Designing a nanobody against a Thermococcus HEPN domain-containing protein

A glutamate flanked by aromatic residues marks the site on this target, a HEPN domain-containing protein from Thermococcus. In the starting design, the nanobody's CDR2 loop gathered around that glutamate, while CDR3 lay along neighbouring target loops.

Target sequence: MKTDVKDWIRKADEDLKASEILLEQNLYALSCFHAQQAVEKYLKAFLLEHDREISKTHNIKFLLNQCCEIDKSFRELFKSGVHYLTEYAVEVRYPGIYEPDREEAKDALRLAKVVKEFVLRKLMEE

Starting nanobody: QVQLVESGGGSVQPGGSLRLSCVVSGYTSENLPSGWFRQVPGKGLEWVSGIRSLSGYTYYADSVKGRFTISQDNAKNTVYLQMNSLKPEDTAMYYCAAIILTPDGSGTEYYWGKGTQVTVSS

The two are predicted to dock like this:
Amino acid sequence: MKTDVKDWIRKADEDLKASEILLEQNLYALSCFHAQQAVEKYLKAFLLEHDREISKTHNIKFLLNQCCEIDKSFRELFKSGVHYLTEYAVEVRYPGIYEPDREEAKDALRLAKVVKEFVLRKLMEE
Amino acid sequence: QVQLVESGGGSVQPGGSLRLSCVVSGYTSENLPSGWFRQVPGKGLEWVSGIRSLSGYTYYADSVKGRFTISQDNAKNTVYLQMNSLKPEDTAMYYCAAIILTPDGSGTEYYWGKGTQVTVSS
């Protein structure tokens, strides 16, 4: 695993930890946001390991499609609904609307952990 | 272009029901949170209900919980608001709104319909 890829994984791990702590503190919207950020960084780390350009995007579906071009097994993450996390990167202009509850935040965190394990396994196969 | 078209408004007596529809057309690489807002003339815009189009999670203002139900039919690019047990206080212009991720995924854009009038009176 390349040195810069390891840095991306470390930053993704920081977001995942933040999501977990924020969930425990009942800060569900922030927990969902950091779950999305973690997944974004794990997928970008995989793309970087395979010498792909890192686009400035929050669209998980787009990143997953790019990963599928390298390794088709990433389709499993689509089946899990990982691309739904894109919705948590969206800025909502009106305070107090679209507020996730605890179960929604737990689901976002679970999906982020699935992606972590999937990506780390793929990087170890290299 | 992205367009939102509401329908289903009208006049009804207190305790009645109406179903609003919002059809989204045009370029929509990915629909994100969408929902309904309302406005009484001379008052501010009030959020009513929202749905996350991908995950299906739904959200309601306290004033409508238990009376209104938001749903979607993604095959038809349509969001619905079923309004039951209507009260005179629900009288307003109802607007559909959608938040759409920009094509490059770096930002969001808000799109609004023209509105549909709901009037609840005896």

All structures and effects on binding were computed, and none was measured. Numbering runs sequentially along each chain rather than by an antibody scheme. Every swap was in the binder, and each mutant was built from and compared with the best design so far, initially the starting one.

1. R52→Y/S53→R changed CDR2. R52 had formed a salt bridge with target E104 and hydrogen bonds to the backbone of target E87 and Y98; the S53 backbone had bonded to E87. Once these swaps were made, the predicted interaction was severely undermined. The mutant could not be placed reliably, but tyrosine cannot supply arginine's charge, which may have mattered.

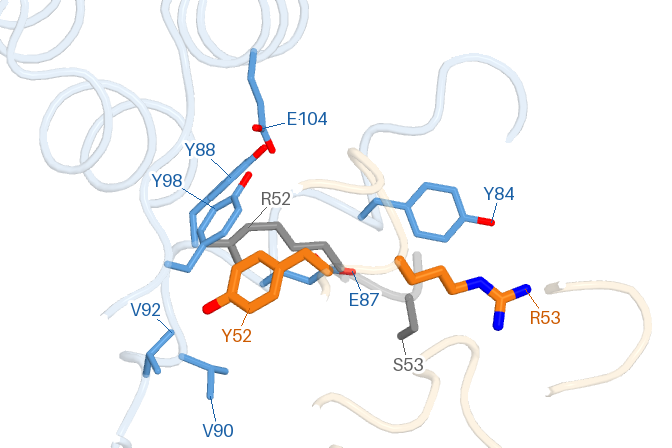
R52→Y/S53→R near target E87, Y98 and E104, with old side chains gray, new ones orange and target residues blue. Each close-up shows one of several predicted models, with close polar atoms joined by dashes; the discussion ignores those that don't recur across predictions.

2. Y57→S/S106→G shrank a CDR2 tyrosine resting against target E104 and a CDR3 serine grazing target K56 and H58. With these swaps, the binder's predicted hold loosened. Its position was uncertain, so loss of the ring's contact is only a possible cause.

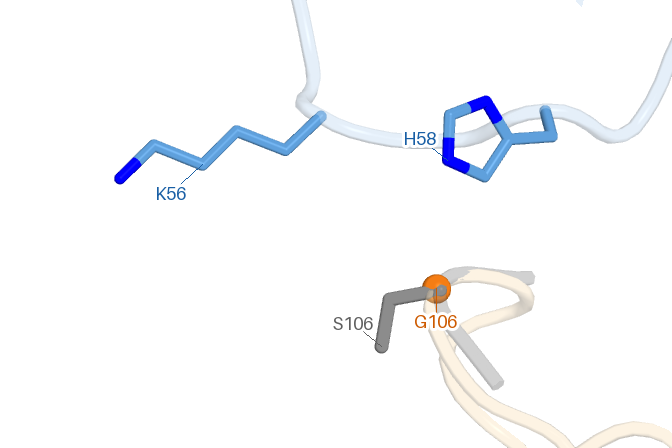
S106→G beside target K56 and H58.

3. S53→Y/L54→K altered CDR2 residues whose backbones bonded to target E87; L54 also leaned on target Y84. Upon these swaps, the complex was predicted to form less readily. No dependable structure emerged, though bulk and charge might have disturbed the loop's fit.

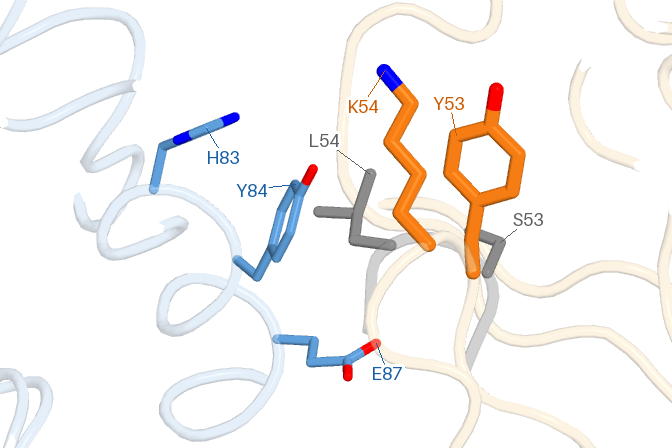
S53→Y/L54→K near target H83, Y84 and E87.

4. G105→N/T108→L changed CDR3, where G105 had bonded backbone to backbone with target H58 and T108 had touched target V90. Once both were made, the modelled interaction was weakened. The binding geometry was unresolved, but a side chain at 105 could have hindered the backbones' close approach.

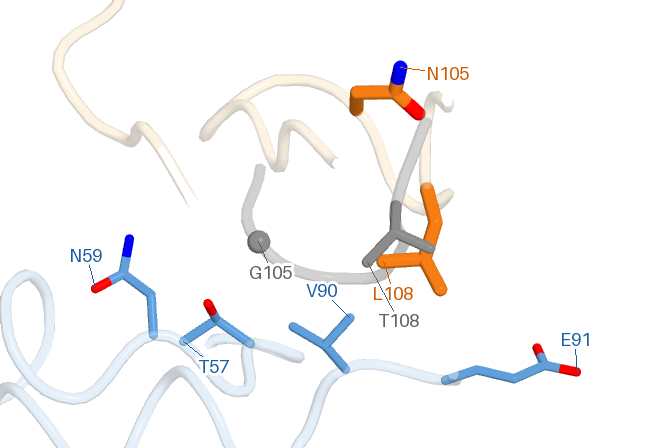
G105→N/T108→L laid onto the earlier design's pose, near target T57, N59, V90 and E91.

5. Y57→D/G105→N/Y110→V replaced the contacts with target E104 and H58, along with a CDR3 tyrosine that bonded to the backbone of target E91 and R93. With these swaps, the predicted hold loosened sharply. No trustworthy placement was found; repulsion between binder D57 and target E104 is one candidate explanation.

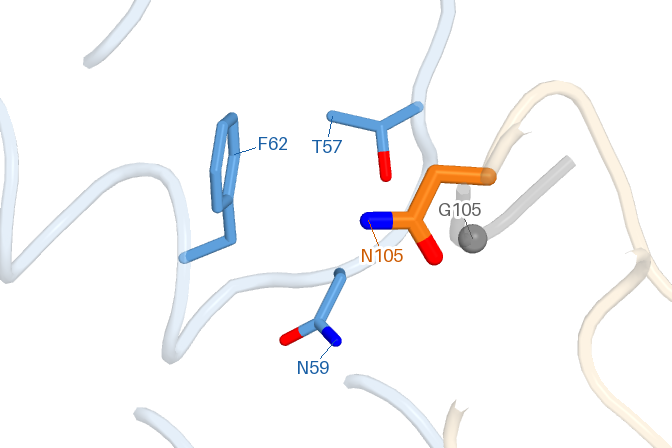
G105→N near target T57, N59 and F62.

6. P33→L/Y59→H/T108→Y touched all three CDRs. P33 and Y59 had lain against target Y98, Y59 also bonding to target E104, while T108 met target V90. Upon these swaps, the complex was predicted to form more readily, and all were carried forward. L33 and H59 still met Y98, and Y108 added a hydrogen bond to the target E91 backbone. Binder L32 and F37 reached target T86 and I97, respectively. Broader packing perhaps outweighed the hydrogen bonds lost at binder positions 34, 52 and 59.

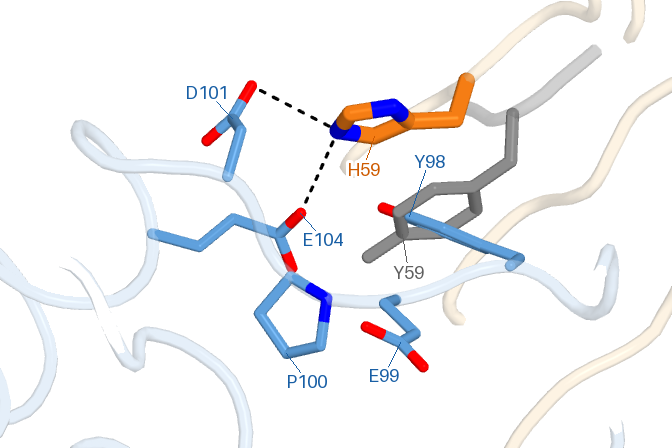
Y59→H beside target Y98, E99 and E104.

7. R52→L/L54→P/Y57→T replaced the CDR2 salt bridge to target E104, the leucine against target Y84 and E87, and a tyrosine contacting target Y98 and E104. Once they were made, the predicted interaction was badly undermined. The model gave no reliable arrangement. Leucine lacks charge and proline cannot donate a backbone hydrogen bond, so either could have hurt.

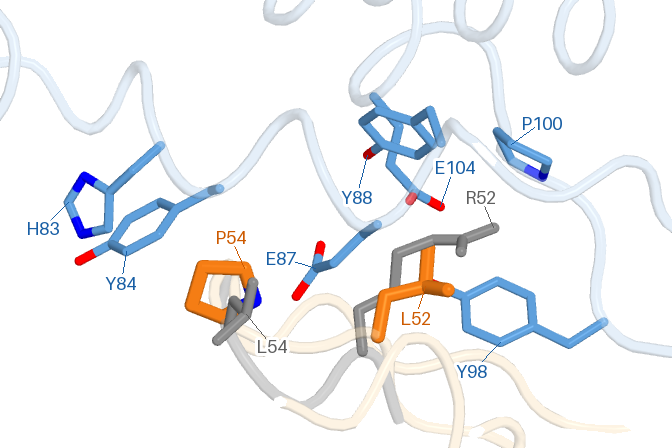
R52→L/L54→P laid onto the earlier design's pose, near target Y84, E87 and E104.

8. R52→T/L54→Y again changed the arginine paired with target E104 and the leucine beside target Y84 and E87. With this pair, the computed hold loosened greatly. Placement was again doubtful. Each mutant lacking R52 had fared very poorly, suggesting a need for its reach and charge, although it was never swapped alone.

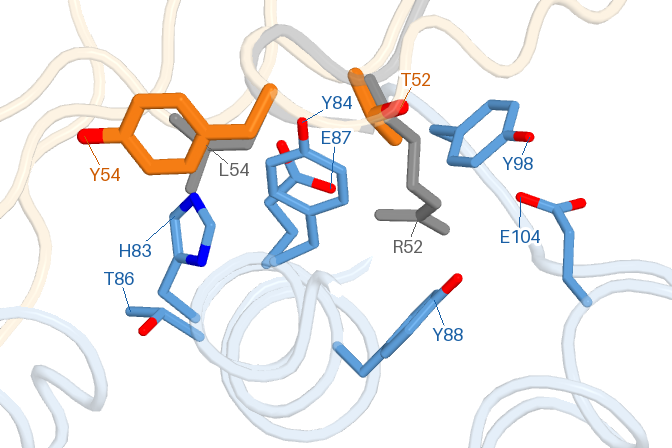
R52→T/L54→Y near target Y84, E87, Y88 and E104.

9. Y108→F/Y110→D changed CDR3. Y108 had touched target V90 and bonded to the target E91 backbone; Y110 by now rested against target I97. Upon these swaps, the complex was predicted to form more readily, and both were kept. F108 nestled against target H58, A89 and V90, its backbone bonding to target R93. D110 formed a salt bridge with R93 and a hydrogen bond with target Y94. Matching the arginine's charge probably helped, though the swaps were not separated.

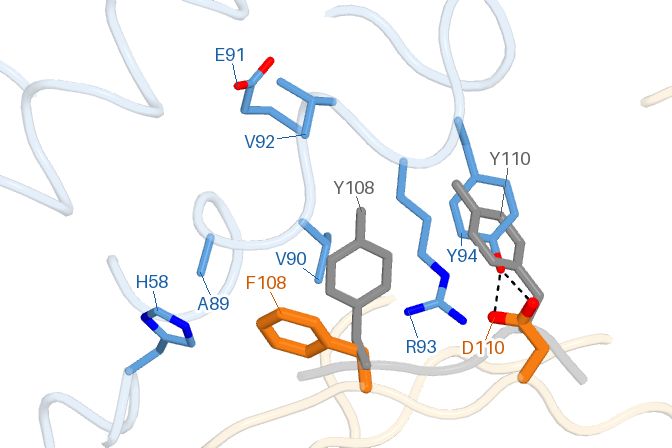
Y108→F/Y110→D among target H58, V90, R93 and Y94.

10. S55→T/G105→S enlarged a CDR2 serine that touched target Y84 and bonded to target E87, and the glycine paired with target H58. Once both were made, the modelled interaction was weakened. Their hydrogen bonds survived, and S105 gained contact with target T57, but binder F108 lost its backbone bond to target R93. The added bulk may have nudged CDR3 out of position.

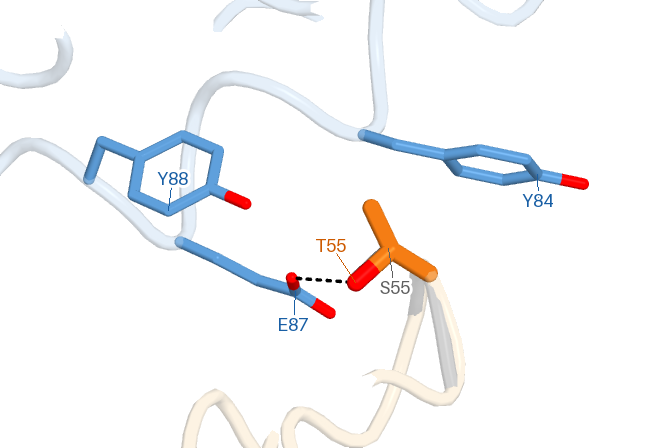
S55→T beside target Y84, E87 and Y88.

11. H59→Y/F108→S replaced a histidine touching target Y98 and the ring against target H58, A89 and V90. With these swaps, the predicted hold tightened, and this became the best design so far. The restored Y59 spread across target Y98, E99 and E104, hydrogen bonding to the last. S108 kept the V90 contact and the backbone bond to target R93. Tyrosine's longer reach plausibly helped, and a ring at 108 appeared dispensable.

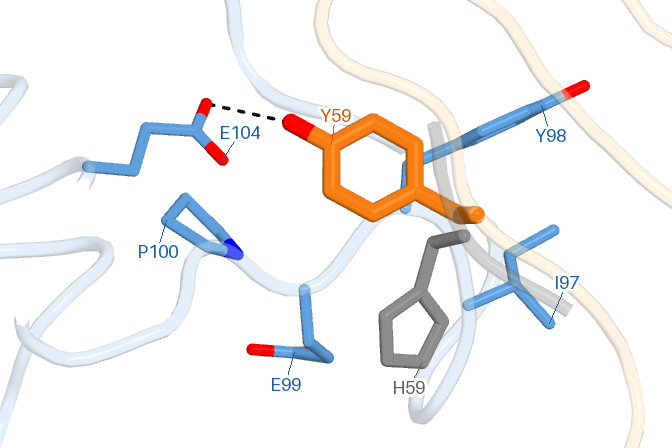
H59→Y near target Y98, E99 and E104.

12. L32→I/L33→M/Y57→S altered the CDR1 leucines, one against target T86, E87 and V90 and the other against target Y98, plus the tyrosine on target E104. Upon these swaps, the complex was predicted to form far less readily. M33 still met Y98, but I32 lost T86, S57 scarcely reached E104, and binder S53 no longer bonded to E87. Thinner packing may have unsettled CDR2.

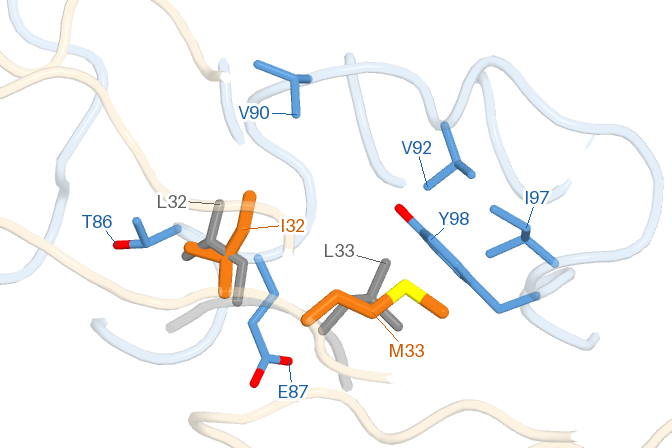
L32→I/L33→M near target T86, E87, V90 and Y98.

13. L54→G/D110→I removed the leucine against target Y84 and E87 and the aspartate bonded to target R93 and Y94. Once both were made, the predicted interaction was severely undermined. G54 only brushed Y84, and I110 touched Y94 without polar bonds. Binder R52 gained a salt bridge to E87, but the backbone of binder residues 53–55 let go of it. Both patches had probably been weakened.

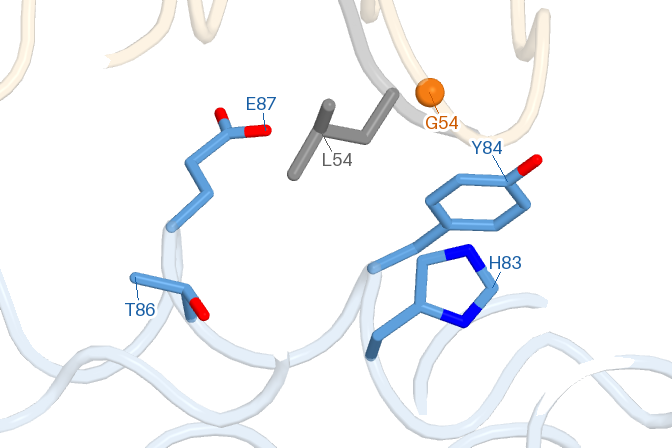
L54→G beside target Y84 and E87.

14. Y57→R/D110→Q replaced the ring on target E104 and the acid paired with target R93. With these swaps, the modelled hold loosened. R57 formed salt bridges with target E104 and D107, but neutral Q110 merely grazed target Y94, and binder S53 lost its bond to target E87. The new charge pairs apparently did not repay those losses.

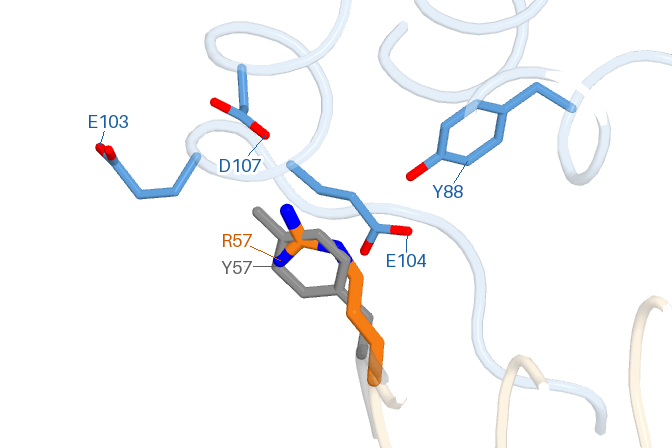
Y57→R near target E104 and D107.

15. L54→N/Y57→R/Y59→K changed CDR2 residues that had covered target Y84, E87, Y98, E99 and E104. Upon these swaps, the complex was predicted to form much less readily. R57 paired with target D107 and K59 with target D101, yet binder residues 52–54 lost hydrogen bonds to target E87, and binder E30 lost its salt bridge to target K61. Peripheral charges seemed a poor substitute for a snug fit around E87.

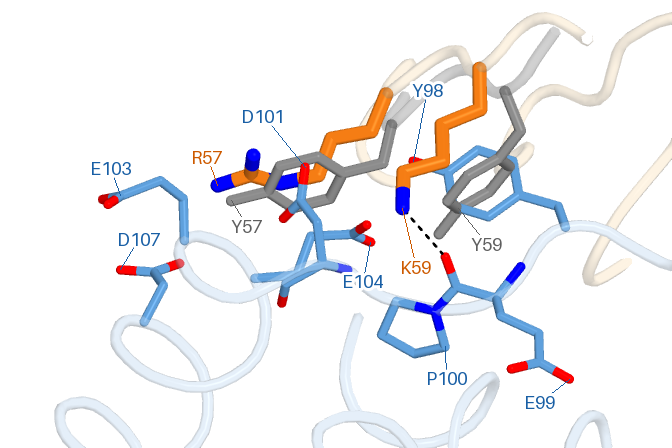
Y57→R/Y59→K near target Y98, D101, E104 and D107.

The best design overall was mutant 11, differing from the start by P33→L/T108→S/Y110→D. Its interface was confidently modelled, and its predicted binding was far better than the starting design's.

Final nanobody: QVQLVESGGGSVQPGGSLRLSCVVSGYTSENLLSGWFRQVPGKGLEWVSGIRSLSGYTYYADSVKGRFTISQDNAKNTVYLQMNSLKPEDTAMYYCAAIILTPDGSGSEDYWGKGTQVTVSS

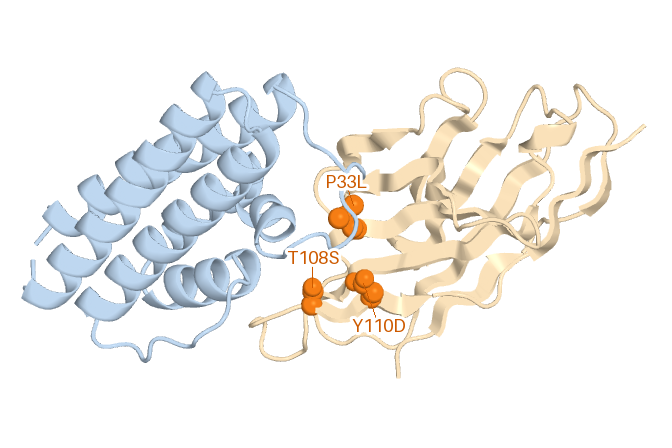
The whole final complex, with the target pale blue, the binder pale orange and side chains that differ from the start as orange spheres.

The predictions favor a binder whose CDR2 cradles target E87 with backbone hydrogen bonds, using small serines at 53 and 55 and a leucine at 54 against target Y84. Around target E104 they favor a long, positive R52 and tyrosines at 57 and 59. Hydrophobic binder residues L32, L33, F37 and W47 cover target V90, I97 and Y98. In CDR3, the preferred features are glycine at 105 beside target H58, a backbone bond from 108 to target R93, which serine can supply, and an acid at 110 facing target R93 and Y94.

Because swaps always came in groups, these preferences are inferences. The predictions argue against replacing binder R52, L54 or Y57, enlarging G105, neutralising D110, or adding outlying salt bridges at the expense of the hydrogen bonds around target E87.